# Mutating a helical minibinder against a DUF493 domain

The last residue of the target, a DUF493 domain-containing protein from Marinilabiliales, is a leucine that presents a hydrophobic side chain at the very end of the chain. It belongs to a site made of strands, loops and part of the first helix, which a 92-residue minibinder meets mainly through its helices 1 and 2. All structures and outcomes described here are computed predictions, untested by experiment.

Target sequence: MASQEYDKLLEKLGENKHWPLLYMFKFIAPNEDGKVKQVVSLLPKNGQISYKHTKNLKFVSITCKVKMPSAQSIVDVSSEINKIKGIIAL

Starting binder: MSYEEKKEYIKMAAIEVLEEAKEATIFNIGSLAFKAFRVGKLIEENLDEPVDKLMDEVLRAYGFGDDEILKRAMEVFKALVRFAKRLIYSNN

Predicted starting complex, target first:
């Protein structure tokens, strides 16, 4: 995701008046070489994490459902994880 | 990564947007729209297929086999993408 898109996401989430907000972080990663572990290590510890695999088991989706305290906290998590090479950050 | 692997990877991302759409709230709809927009960009930037064709494949595989339900799901996806485009470019 480009940095301007994260700026706009921050603005849109900042319009929310009620915090904490229940948010879904979603990522797609190759099912290899600790990529899943890297993503999970940067997710909020109190989140409910779930996984799905493609039928061929080559790719895994990672969903973290968690109450987040602010718009900035959501963007910080997403943008940091987006730095991991070879993943899709949604 | 091969074209077919890349296509499967991006289709998985599209499926995740559909999964989240079942749980969207008013404020979560904004973030959902950004996710839909990202999927659209991934398709345009990485695949030789039109976005509509790829999303039709995804929606049918996801279980929207009824043509009327498929049309509605496609309209929702397109609306989310348009909404996110407005938000991203509204201050230009």
């Amino acid at each position: 995701m480009a940095s301007q898109e994260y700026d706009k996401l921050l603005e849109k989430l900042g319009e929310n008046k009620h915090w904490p907000l229940l948010y879904m972080f979603k990522f797609i990663a190759p099912n290899e070489d600790g990529k899943v572990k890297q993503v999970v290590s940067l997710l909020p510890k109190n989140g409910q994490i779930s996984y799905k695999h493609t039928k061929n088991l080559k790719f895994v989706s990672i969903t973290c459902k968690v109450k987040m305290p602010s718009a900035q906290s959501i963007v910080d998590v997403s943008s940091e994880i987006n730095k991991i090479k070879g993943i899709i950050a949604l | 990564m091969s074209y077919e692997e890349k296509k499967e990877y991006i289709k998985m991302a599209a499926i995740e947007v559909l999964e989240e759409a079942k749980e969207a709230t008013i404020f979560n709809i904004g973030s959902l729209a950004f996710k839909a927009f990202r999927v659209g960009k991934l398709i345009e930037e990485n695949l030789d297929e039109p976005v509509d064709k790829l999303m039709d494949e995804v929606l049918r595989a996801y279980g929207f086999g009824d043509d009327e339900i498929l049309k509605r799901a496609m309209e929702v996806f397109k609306a989310l993408v348009r909404f996110a485009k407005r938000l991203i470019y509204s201050n230009n």

Each candidate carries one binder mutation and is compared with the parent sequence, the best design up to that point.

## Met12Phe

Met12Phe scores below the parent sequence. Both side chains lie against target Ile28, Lys52 to Thr54 and Phe59 to Ser61, but with phenylalanine the salt bridge from binder Glu16 to target Lys52 disappears. The rigid ring may disturb its neighbors while reaching no new surface.

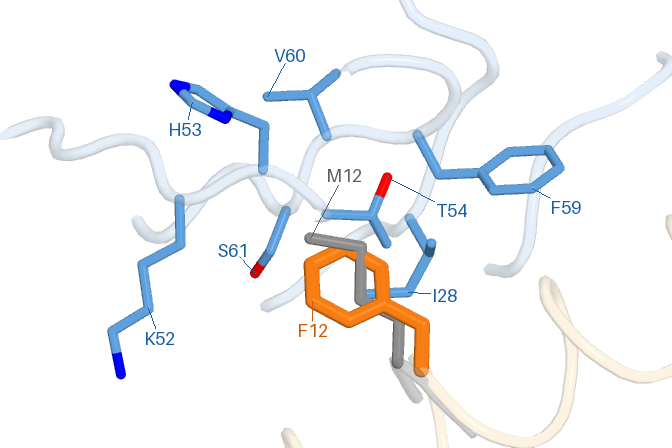
Met12Phe near target Ile28, Lys52 and Phe59, with the old side chain gray, the new one orange and target residues blue. These views use one predicted model apiece and draw its polar contacts as dashes; the discussion ignores those that don't recur across predictions.

## Arg38Lys

Arg38Lys is computed to be unfavorable. The arginine, on helix 2, rests on target Leu90 and hydrogen-bonds to its backbone. Lysine turns to target Ala89 and forms a salt bridge with target Glu5, apparently a poor exchange for the broader guanidinium group at the chain end.

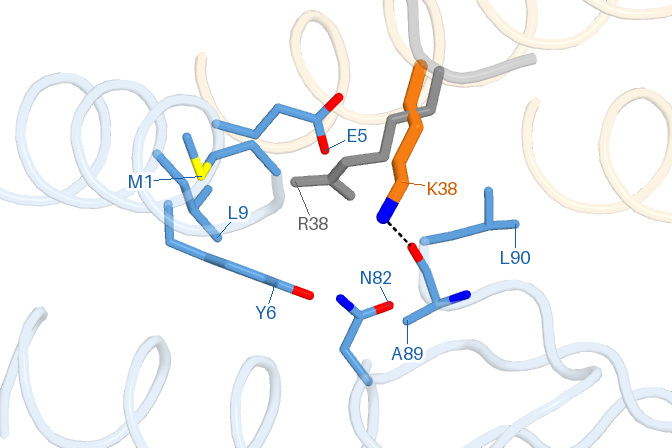
Arg38Lys with target Glu5, Ala89 and Leu90.

## Ile88Gln

The Ile88Gln candidate ranks worse. Binder Ile88, on helix 4, only grazes target Glu5 and Lys8, and glutamine keeps no stable contact. Binder Arg38 also stops packing against target Leu90, suggesting an indirect effect.

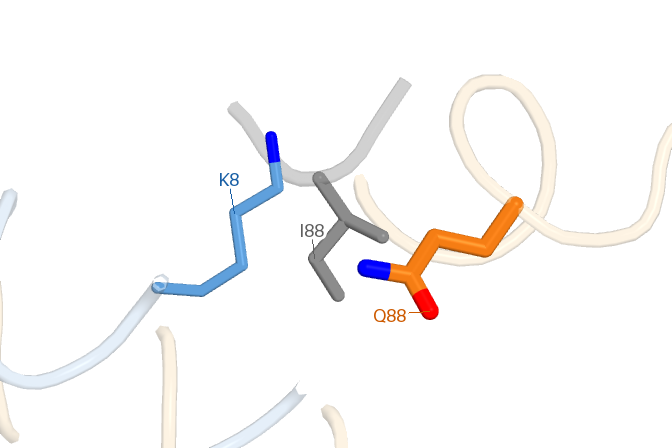
Ile88Gln near target Lys8, with the old binder superimposed on the new pose.

## Lys35His

With Lys35His, the modelled interaction gets much weaker. This helix 2 lysine hydrogen-bonds to target Tyr23 and the backbone of target Met24, whereas histidine retains only the packing against target Leu90. The shorter, mostly neutral ring probably cannot reach those acceptors.

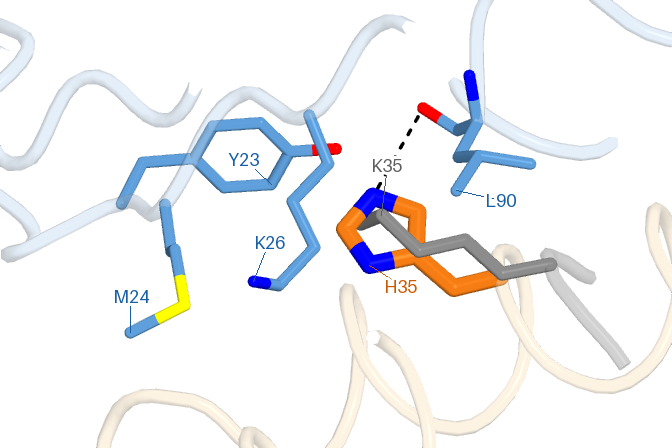
Lys35His with target Tyr23, Met24, Lys26 and Leu90.

## Ile88Leu

The calculation disfavors Ile88Leu. Like glutamine, leucine gives up the light contact with target Glu5 and Lys8. Since a polar and a hydrophobic replacement both fall short, isoleucine's branched shape may matter more than hydrophobicity alone.

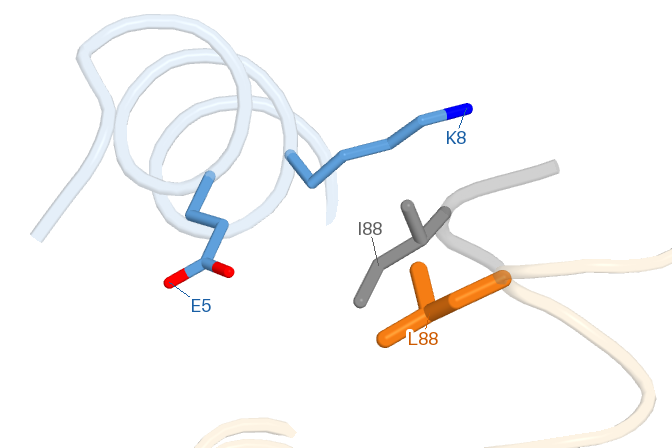
Ile88Leu near target Glu5 and Lys8.

## Ala13Val

Ala13Val ranks far worse. The alanine, on helix 1, sits against target Ile88 and Leu90, and with valine no reliable binding pose emerges. The likely explanation is that this close fit leaves no room for extra methyl groups.

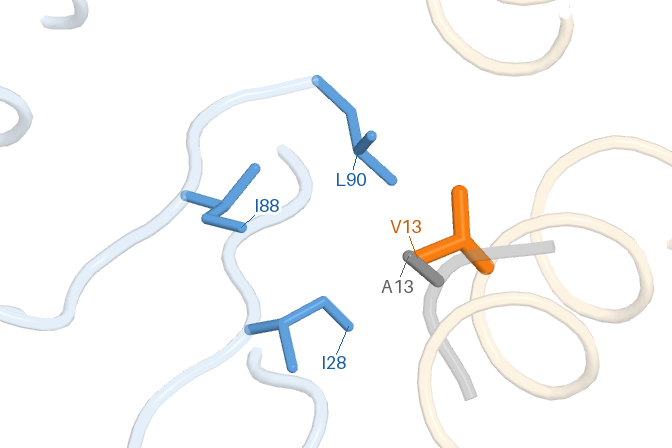
Ala13Val with target Ile28, Ile88 and Leu90.

## Ala84Gly

Ala84Gly scores above the parent sequence and is carried forward. Neither residue at this helix 4 position maintains contact with the target. Elsewhere, binder Ser90 gains a backbone hydrogen bond to target Lys8, while binder Lys35 loses its bond to target Tyr23. The helix may settle differently, but the contacts leave the gain unexplained.

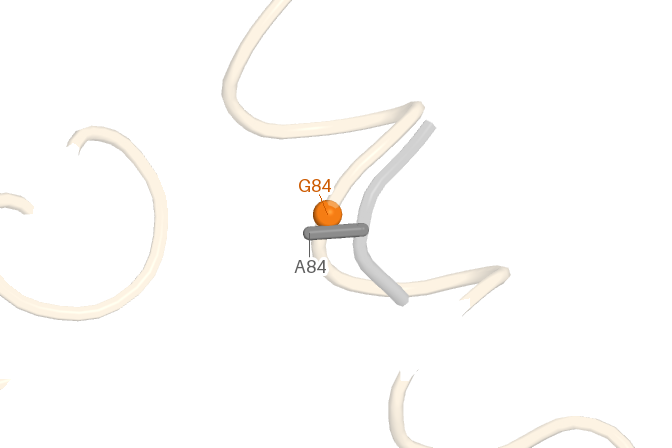
Ala84Gly, with no target residue near enough to be shown.

## Leu42Phe

Leu42Phe weakens the modelled interaction. Both residues pack from helix 2 against target Ile88, but with the ring, binder Arg38 leaves target Met1 and binder Ser90 loses its bond to target Lys8. Other contacts form, so the added bulk seems to shift the interface without improving its fit.

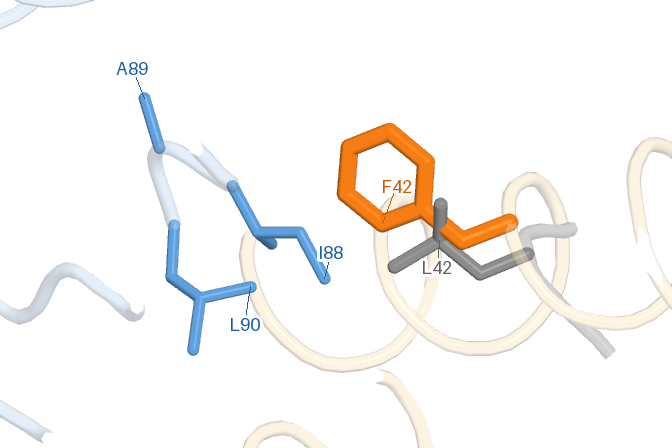
Leu42Phe with target Ile88, Ala89 and Leu90.

## Glu23Leu

Glu23Leu scores below the parent sequence. Leucine touches target Met24 just as the helix 1 glutamate does, while binder Tyr9 slips off target Pro30. A hydrophobic partner might seem to suit methionine, but losing a negative charge near a lysine-rich surface may cost more.

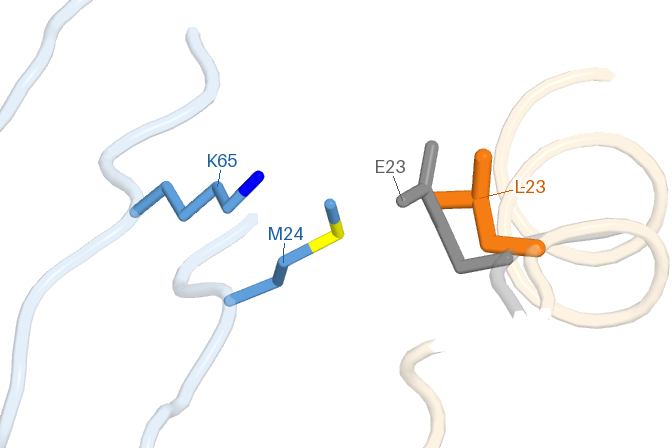
Glu23Leu with target Met24 and Lys65.

## Lys41Leu

Lys41Leu is computed to be strongly unfavorable. The lysine, on helix 2, forms a salt bridge with target Glu5, which leucine merely brushes. Losing this charge pair is the most direct explanation, although several distant packing contacts also disappear.

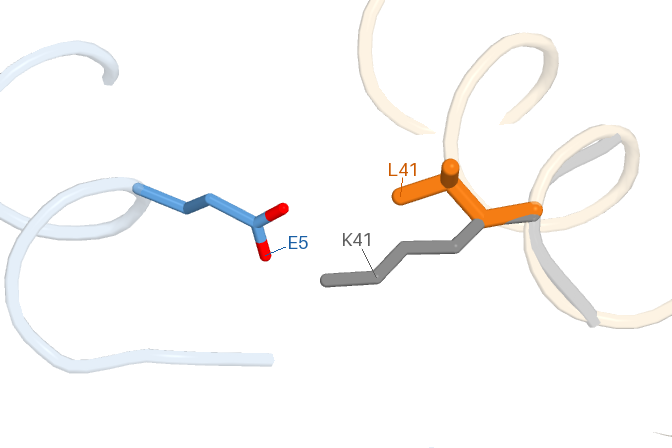
Lys41Leu opposite target Glu5.

## Glu5Thr

The Glu5Thr candidate ranks worse. Binder Glu5, early in helix 1, pairs with target Lys58. The short, neutral threonine instead leans on target Phe59, which apparently does not repay the lost salt bridge.

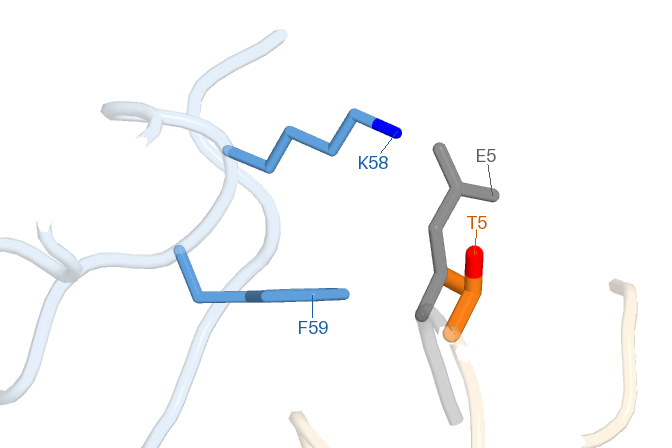
Glu5Thr with target Lys58 and Phe59.

## Leu42Tyr

Leu42Tyr is disfavored by the calculation. Tyrosine preserves leucine's contact with target Ile88 but, as with phenylalanine, binder Arg38 separates from target Met1. Together, the aromatic variants suggest that a smaller aliphatic side chain fits better.

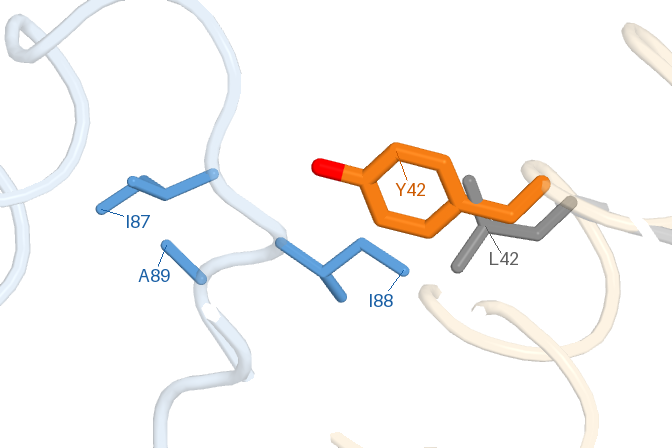
Leu42Tyr with target Ile87, Ile88 and Ala89.

## Val39Tyr

Val39Tyr scores far below the parent sequence. The valine, on helix 2, lies just within reach of target Leu90, and the tyrosine variant cannot be placed on the target with confidence. The large ring may crowd the target's terminus or disrupt the binder's own packing.

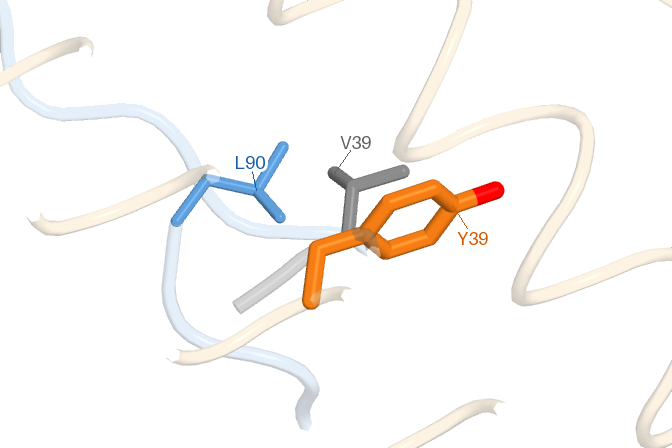
Val39Tyr beside target Leu90.

## Gly30Ile

Gly30Ile is favored by the calculation and joins Ala84Gly in the parent sequence. Glycine on helix 2 scarcely meets target Lys12, whereas isoleucine packs against it. Covering the lysine's aliphatic stem plausibly outweighs the contacts lost between binder Glu23 and target Met24, and between binder Asn28 and target Leu13.

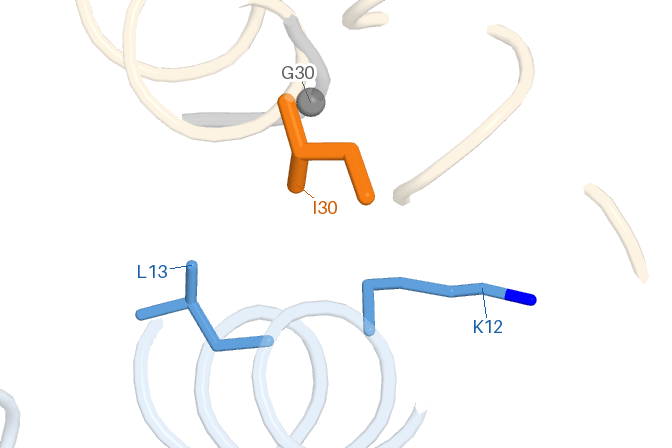
Gly30Ile with target Lys12 and Leu13.

## Met12Phe

In the current background, Met12Phe ranks about level with the parent sequence, which is retained. The ring again covers the same target residues as methionine, but binder Glu16 now keeps its salt bridges. The earlier penalty therefore seems to depend on context, though phenylalanine offers no advantage in either setting.

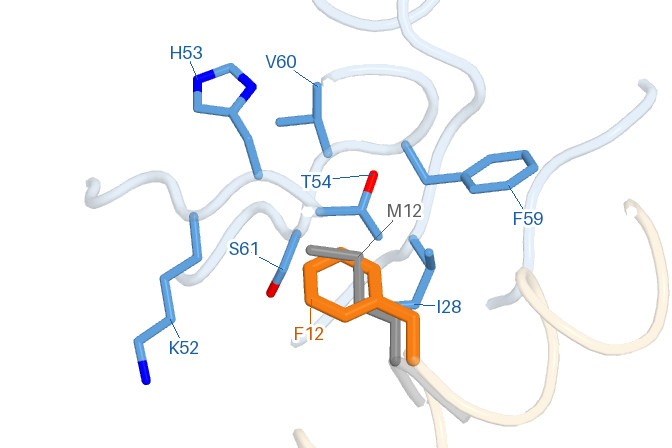
Met12Phe with target Ile28, Lys52 to Thr54 and Phe59 to Ser61.

## Leu87Arg

With Leu87Arg, the modelled interaction gets weaker. Both side chains pack from helix 4 against target Lys12, and no other contact changes. Placing a positive charge beside that lysine is a plausible cause.

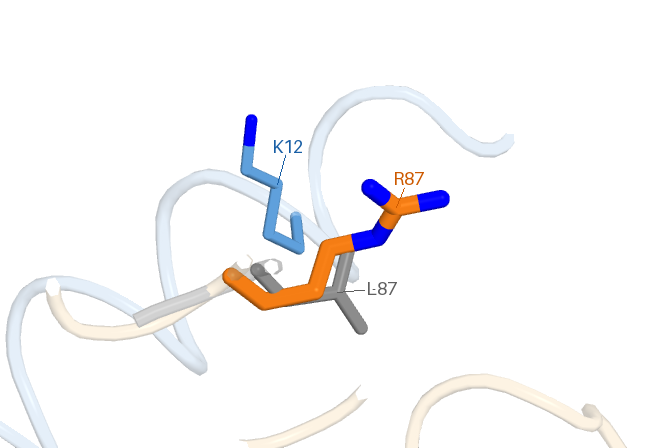
Leu87Arg beside target Lys12.

## Glu16Trp

Glu16Trp ranks much worse. The helix 1 glutamate forms salt bridges with target Lys26 and Lys52 and a hydrogen bond to target Ser61. Tryptophan keeps that bond and spreads over target Lys26 to Ile28 and Leu90, but forfeits the charge pairs. Binder Tyr9 also loses its hydrogen bond to the target Ile28 backbone, so both charge and size probably contribute.

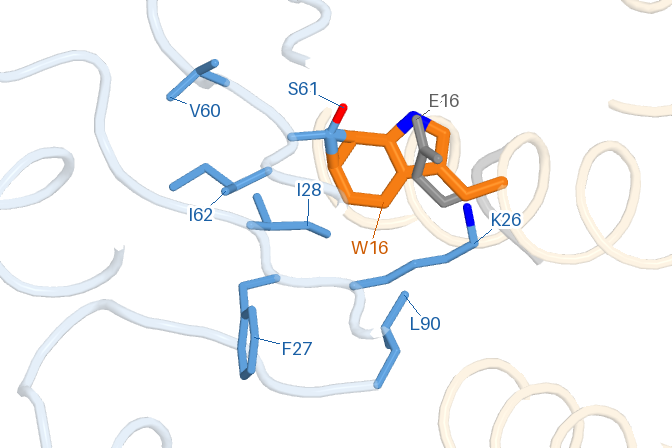
Glu16Trp with target Lys26, Phe27, Ile28, Ser61 and Leu90.

## Gly30Ile + Ala84Gly

The best design overall is Gly30Ile + Ala84Gly, which ranks better than the starting binder and has a confidently predicted interface.

Final binder: MSYEEKKEYIKMAAIEVLEEAKEATIFNIISLAFKAFRVGKLIEENLDEPVDKLMDEVLRAYGFGDDEILKRAMEVFKALVRFGKRLIYSNN

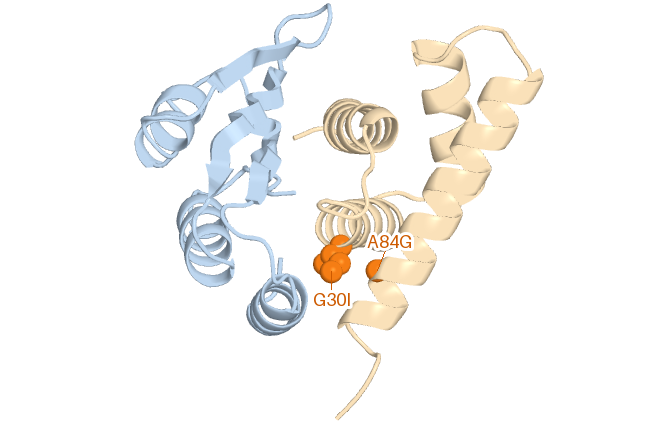
The final complex, with the target pale blue, the binder pale orange and the mutated positions as orange spheres.

## What the target asks of a binder

On helix 1, the predictions favor acidic residues facing the target's lysines: binder Glu5 opposite Lys58, and binder Glu16 between Lys26 and Lys52. Methionine suffices at binder position 12 to cover the strands. Binder Tyr9, never mutated here, packs on the target and hydrogen-bonds to its backbone at Ile28, Gly86 and Ile88.

On helix 2, they favor long basic side chains: Lys35 for the backbone of target Met24, Arg38 for the target's terminus and Lys41 for target Glu5. Around target Lys12 they favor hydrophobic packing, supplied by binder Ile30, Phe34 and Leu87. Helix 4 also fares best with Gly84 and Ile88, for less evident reasons.

Near target Ile88 and Leu90, the calculation prefers the modest aliphatic side chains of binder Ala13, Val39 and Leu42. The changes to avoid are added bulk at these positions, a positive charge beside target Lys12, leucine in place of binder Glu23, and the exchange of salt bridges for nonpolar contact.